# Nanobody substitutions against a LysR substrate-binding domain

The target was a LysR substrate-binding domain-containing protein from Streptomyces.

Target sequence: MAHMLAEDDQVVIRLAWWERAAARRGDVRVPLAAVRRVTVEPDWWRALRGIQESGICVPGALCLGTRRHQAGKDFAAIRPGRPVVCIELWSSTPFRLLAVSARDDVEAEAAAGLFRRVAPRIDASTPWRQPLPVPDESE

Starting nanobody, numbered sequentially rather than by an antibody scheme: EVQLVESGGGLVQPGGSLTLSCAASGFTVSDNLMAWYRQAPGKKRELVAYIEPDGFTGYMKSVKGRFTISRDNAKNSVYLQMNSLRAEDTAVYYCAALIFDRSRFYWGQGTLVTVSS

Folding the sequences together gives this model.
């Protein structure tokens, strides 16, 4: 399954071969300098924003690809029932949010901790947490 | 041609067990996402369990710990082991496949499971 790593001053979302086929794209790469905030979302549906633009969304199993909303685009690789590592990005990138499911809470917190330590421009001014948009039943 | 054929449904008492089988043809189950869905009368079809090519599995909350999805690559088949069955598990169960290189979702015809005293 897809996973996040830090490589060459970038956040990398490495896709498995079947995920590349389904999303019709390779790995997602953004600069670590673009990372604004990293959170772990225990409620997977809160990390799904907007409407599927590309890739696939299998209800209850896998949502993979680009999602569009009024504020821009998100990249999602979300599996229901798992915690989601959410990387909020500064506005200079093609994505507002990167949201990738971890296998469990331990993996999610380890990944979040890593990005908080290595990202040079984490927004530390206020430990503000706005709830991610709740998925609409019509989506 | 893609085909999914379910079998193993029937009548079972509460607390009982049942194994559903899904024989697949026209594609390789181990290369794709395989799933079981169910639909009770008057309700929406809902995901029960899924298995991904690397063996990663997921379950709906109400069946986790009671149901197990598995596959047999040699038989190109997928199974749902259902234990500790309850009346609310009564539904038509569907085998489903997301074939990644076609970006298409395929359904079987369904098999009825009735949990009743």
């Amino acid at each position: 399954m897809a996973h996040m790593l830090a490589e060459d001053d970038q956040v990398v979302i490495r896709l498995a071969w079947w995920e590349r086929a389904a999303a019709r794209r390779g790995d997602v790469r953004v600069p670590l300098a673009a990372v604004r905030r990293v959170t772990v979302e225990p409620d997977w549906w809160r990390a799904l924003r907007g409407i599927q633009e590309s890739g696939i969304c299998v209800p209850g199993a896998l949502c993979l690809g680009t999602r569009r909303h009024q504020a821009g685009k998100d990249f999602a690789a979300i599996r229901p029932g798992r915690p989601v590592v959410c990387i909020e990005l500064w506005s200079s990138t093609p994505f507002r949010l990167l949201a990738v499911s971890a296998r469990d809470d331990v993996e999610a917190e380890a990944a979040a901790g890593l990005f908080r330590r290595v990202a040079p421009r984490i927004d530390a001014s206020t430990p503000w947490r706005q709830p991610l948009p709740v998925p609409d039943e019509s989506e | 041609e893609v085909q999914l054929v379910e079998s193993g449904g029937g009548l079972v008492q509460p607390g009982g067990s049942l194994t559903l089988s899904c024989a697949a043809s026209g594609f390789t189950v181990s290369d794709n996402l395989m799933a079981w869905y169910r639909q009770a009368p008057g309700k929406k079809r809902e995901l029960v369990a899924y298995i991904e090519p690397d063996g990663f599995t997921g379950y709906m909350k109400s069946v986790k710990g009671r149901f197990t999805i598995s596959r047999d690559n040699a038989k190109n088949s997928v199974y749902l082991q259902m234990n500790s069955l309850r009346a609310e598990d009564t539904a038509v169960y569907y085998c489903a496949a997301l074939i990644f290189d076609r970006s298409r979702f395929y359904w079987g015809q369904g098999t009825l499971v009735t949990v009743s005293s």

Every structure and binding outcome described here was computed, and none was measured.

## The middle of CDR3 and the CDR1 contact

The first candidate carried S103L in the nanobody's CDR3, and the modelled interface improved. The serine had only grazed target R24, whereas the leucine lay against both R24 and the helical residue A22. An arginine has a hydrocarbon stem below its charged tip, and this, together with the alanine methyl group, probably offered a surface suited to a larger nonpolar side chain. Elsewhere, binder Y50 gained a hydrogen bond to the backbone of target A61, binder Y37 lost its bond to the backbone of target P59, and binder L98 came away from target V58. This candidate became the baseline.

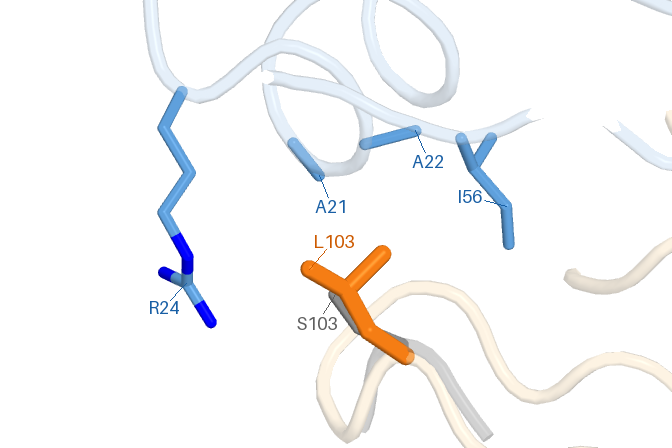
S103L beside target A21, A22, R24 and I56, with the old side chain in gray, the new one in orange and target residues in blue. These views use one predicted model apiece and draw its polar contacts as dashes; the description keeps to bonds found in a majority of the models.

D31N, in CDR1, left the predicted affinity essentially unchanged. The aspartate had made only marginal contact with target W17, and the asparagine settled more fully against it, while binder K64 came close to the similarly charged target R82. Since aspartate and asparagine have nearly the same shape, the negative charge at position 31 seemed to matter little. The baseline kept D31.

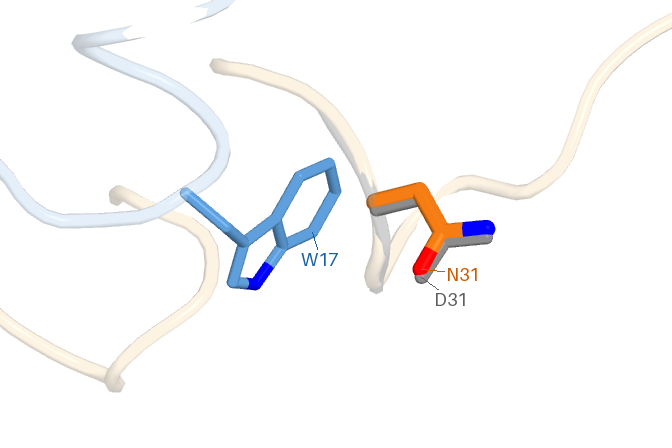
D31N next to target W17.

Isoleucine at the same position, D31I, was computed to be unfavorable. Like asparagine, it made fuller contact with target W17 than aspartate had, so the contacts alone did not explain the decline. The position may prefer a small polar residue, or the loop may accommodate a β-branched side chain poorly. The substitution was not kept.

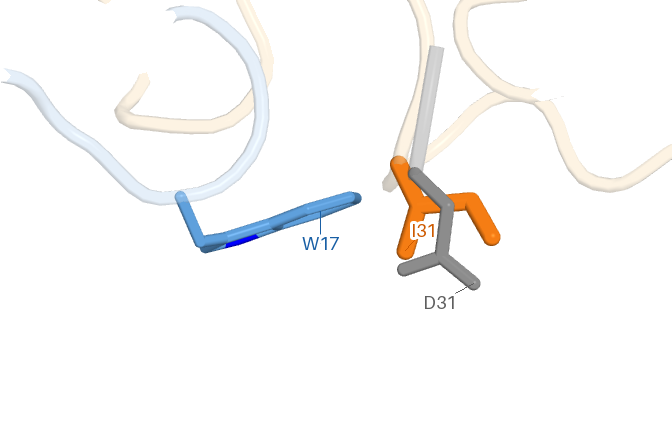
D31I next to target W17.

Back in CDR3, L103A was expected to reduce affinity sharply. Alanine gave up the leucine's contacts with target A22 and R24 and merely brushed target I56. Binder Y50 also lost both its hydrogen bond and its packing with target A61, although binder F56 picked up contact with target R103. Taken with the serine, this suggested that position 103 needed enough length to reach the target, and that nonpolar character alone was insufficient. Leucine stayed.

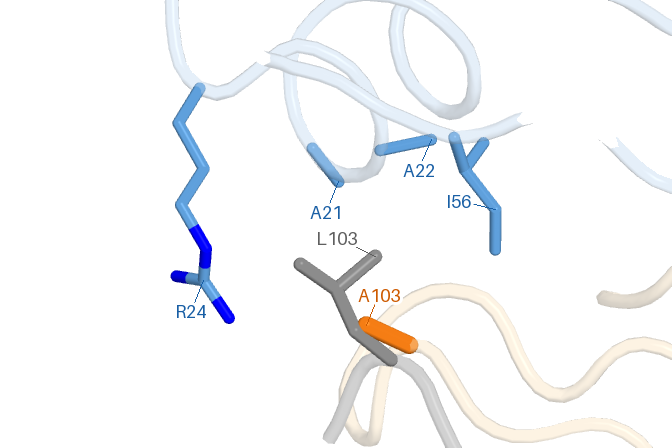
L103A among target A21, A22, R24 and I56.

The neighbouring substitution R102T was superior by the score and became the new baseline. Neither the arginine nor the threonine made any lasting contact with the target, but binder L103 now also reached target I56, in a strand. The benefit was therefore probably indirect. A shorter, uncharged residue may have let CDR3 sit in a way that presented the leucine better, though the contacts could not establish this.

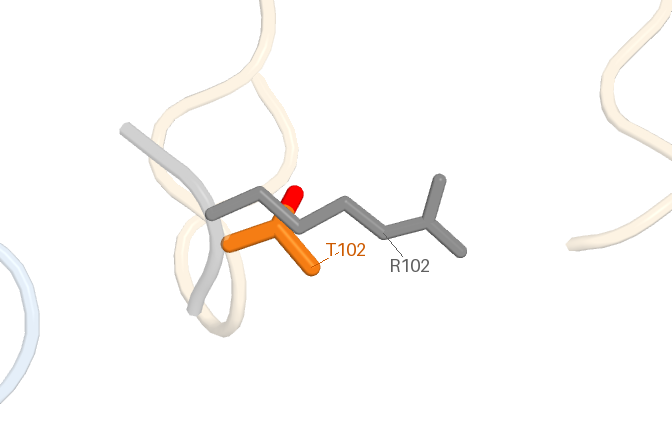
R102T, with no target residue near enough to be drawn.

## CDR2 and CDR3 around the target tryptophans

With P53F in CDR2, the modelled interface deteriorated severely. The proline had rested against target W18, and the phenylalanine variant could not be placed on the target with confidence, so its contacts could not be read. Proline offers a compact ring that fits well against an indole, and it also restrains the backbone. The much larger phenylalanine could have spoiled the fit, the loop shape or both. P53 was retained.

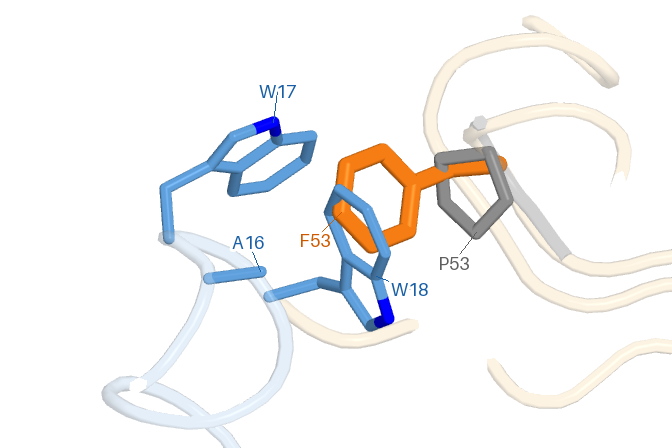
P53F laid onto the baseline's pose, with target A16, W17 and W18.

The next candidate combined F56Y in CDR2 with D101F in CDR3, and the pair was expected to enhance affinity. Tyrosine preserved the phenylalanine's contacts with target M1, R79 and R82 and added a hydrogen bond to R82. At position 101, where aspartate had found no stable partner, phenylalanine lay against target W17 and A21, and its backbone hydrogen-bonded to target R24. Binder E52 was also no longer near the like charge of target E19, while the backbone of binder T57 lost its bond to target R82. Both substitutions made chemical sense, one adding a polar group beside an arginine and the other covering a nonpolar helix surface, but neither could be credited alone. Both entered the baseline.

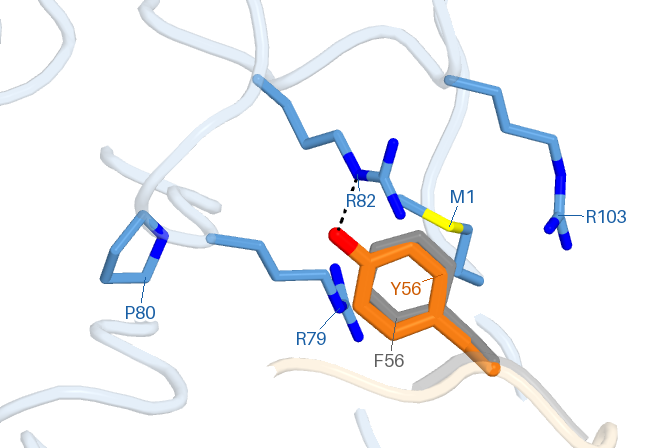
F56Y with target M1, R79, P80, R82 and R103.

## CDR3 between the target helix and strand

L98F was inferior to this baseline by the score. Leucine had touched target I56, while phenylalanine touched both I56 and V58, and binder Y37 regained its hydrogen bond to the backbone of target P59. These added contacts did not account for the poorer result. The rigid ring may have been harder to accommodate against the strand than leucine, which remained in place.

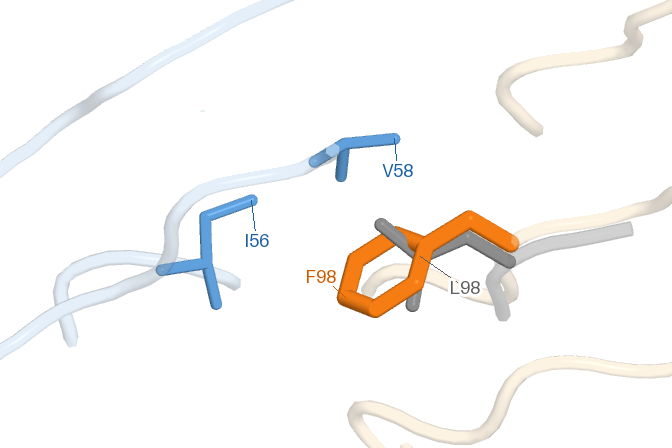
L98F beside target I56 and V58.

F100E was computed to be strongly unfavorable. The phenylalanine had sat against W18 and A22 on the target helix, and with glutamate the prediction gave no reliable arrangement of the complex. A likely cause was the exchange of an aromatic ring for a carboxylate, which is costly to strip of water against a nonpolar surface. The candidate was set aside.

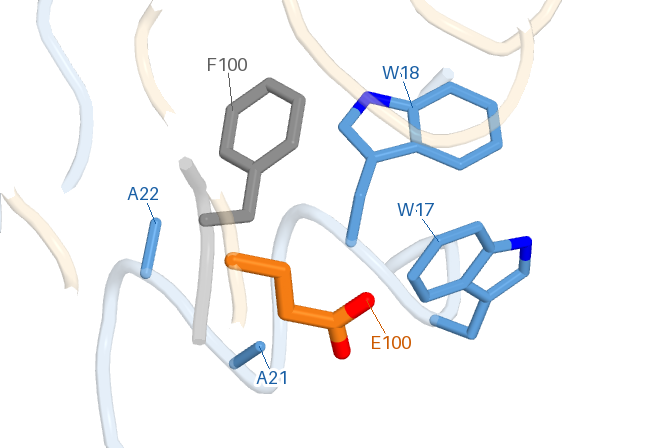
F100E superimposed on the baseline's pose, with target W17, W18, A21 and A22.

One residue along, F101I was computed to be about neutral. Isoleucine only skimmed target W17, A21 and R24, where phenylalanine had made closer contacts and a backbone hydrogen bond. Those interactions thus appeared dispensable, at least with another hydrophobic residue in place, which was a further reason not to attribute the earlier paired gain to this ring. F101 stayed in the baseline.

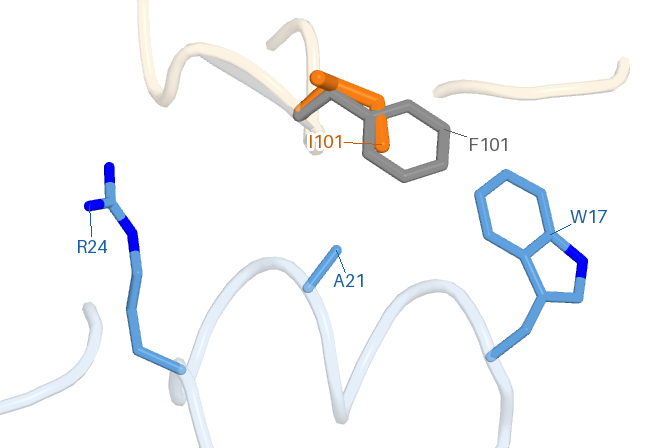
F101I near target W17, A21 and R24.

The modelled interface deteriorated with F100V, though less than it had with glutamate. Valine still met target W18 but no longer reached A22. Around it, binder E52 exchanged its hydrogen bond to W18 for simple packing, binder D54 lost contact with that tryptophan, and binder D31 lost contact with target W17. The ranking of phenylalanine over valine over glutamate suggested that position 100 needed both nonpolar character and enough size to span the helical patch. Phenylalanine was kept.

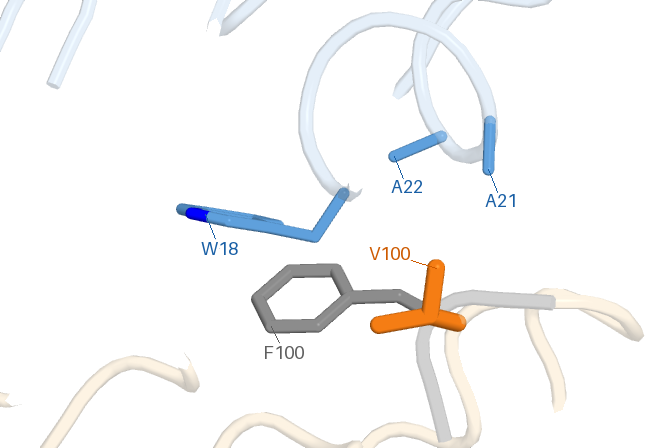
F100V facing target W18, A21 and A22.

Pairing the reversion Y56F with L103G was expected to reduce affinity greatly. Phenylalanine still lay against target M1, R79 and R82 but lacked the hydrogen bond to R82. Glycine lost the leucine's contacts with target A22 and I56 and scarcely reached R24, and binder E52 again sat near the like charge of target E19. The earlier alanine result made the missing leucine a plausible major cause, although this candidate did not separate the two substitutions. Neither was carried forward.

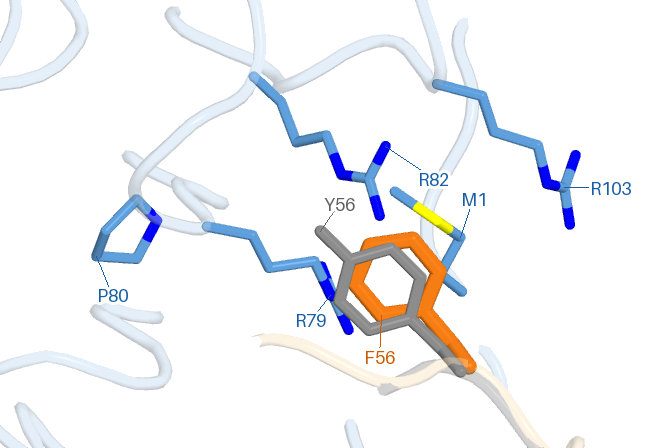
Y56F with target M1, R79, P80, R82 and R103.

## The polar contacts of CDR2

Y50T made no appreciable difference by the score. The tyrosine had packed against target A61 and hydrogen-bonded to its backbone, whereas threonine made only glancing contact. A hydrogen bond can look convincing in a model and still contribute little, perhaps because water satisfies the same groups nearly as well. The baseline retained Y50.

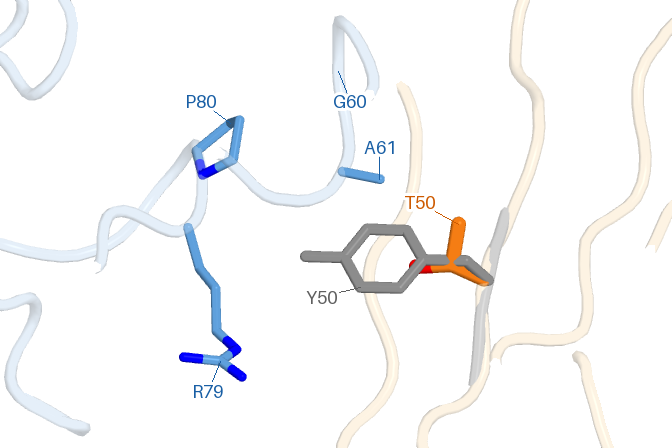
Y50T near target G60, A61, R79 and P80.

Together, Y50F and D54Y were computed to be highly unfavorable. F50 kept contact with target A61 without the hydrogen bond. Y54 gave up the aspartate's bond to the backbone of target M1, spread over target A16, W17 and W18, and hydrogen-bonded to W17. Binder L33 gained contact with target V58, but binder F101 left target W17 and A21, and binder E52 traded its hydrogen bond to target W18 for packing. Because threonine had been tolerated at position 50, the bulky Y54 was the likelier cause, though it was never tested alone. The baseline was unchanged.

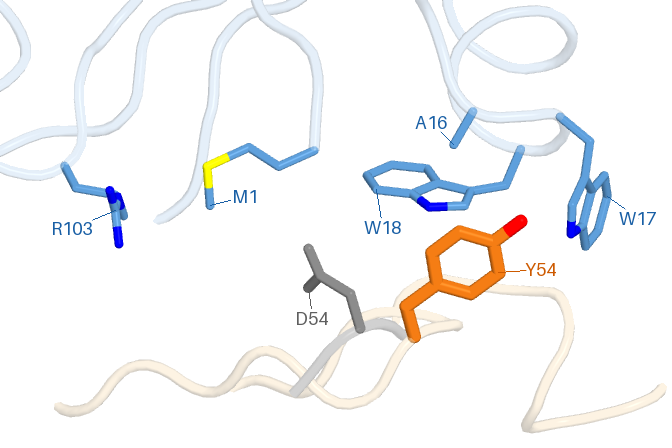
D54Y among target M1, A16, W17, W18 and R103.

E52V was far inferior by the score and was not adopted. The glutamate had formed a hydrogen bond with target W18 and a salt bridge with target R79, while valine offered only nonpolar contact with W18. Binder D54 and Y50 took up hydrogen bonds to W18 and R79, respectively, but apparently could not compensate. CDR3 loosened as well, with F101 losing target W17 and A21 and L103 losing target A22. A carboxylate linking the indole to the arginine seemed to help position the whole binder.

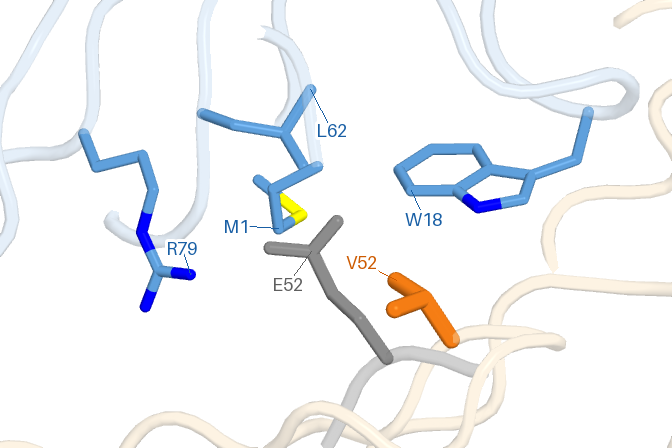
E52V with target M1, W18, L62 and R79.

## The whole interface

The highest-ranked design carried F56Y, D101F, R102T and S103L. It was far superior to the starting nanobody by the score, and its interface was predicted with confidence.

Final sequence: EVQLVESGGGLVQPGGSLTLSCAASGFTVSDNLMAWYRQAPGKKRELVAYIEPDGYTGYMKSVKGRFTISRDNAKNSVYLQMNSLRAEDTAVYYCAALIFFTLRFYWGQGTLVTVSS

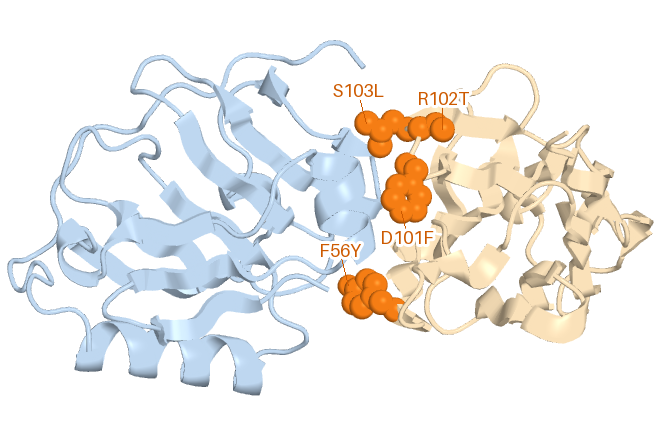
The final complex, with the target in pale blue, the binder in pale orange and the side chains that differ from the start as orange spheres.

The predictions favored a binder that engaged the target helix around W18 with both CDR2 and CDR3. In CDR2, that meant a glutamate at 52 to link target W18 and R79, a compact proline at 53, and probably a small polar residue such as aspartate at 54. In CDR3, it meant a large aromatic residue at 100 across target W18 and A22, and a leucine at 103 reaching target A22, R24 and I56. Tyrosine at 56 and phenylalanine at 101 were favored as a pair, and threonine was preferred to arginine at 102 despite making no lasting contact.

Binder positions 50 and 101 were more forgiving, accepting threonine and isoleucine respectively, and position 31 took aspartate or asparagine equally well. The predictions argued against shrinking 100 or 103, placing an acid at 100, replacing the acid at 52 with valine, putting isoleucine at 31, and introducing aromatic bulk at 53, 98 or probably 54, even where the larger residue touched more of the target.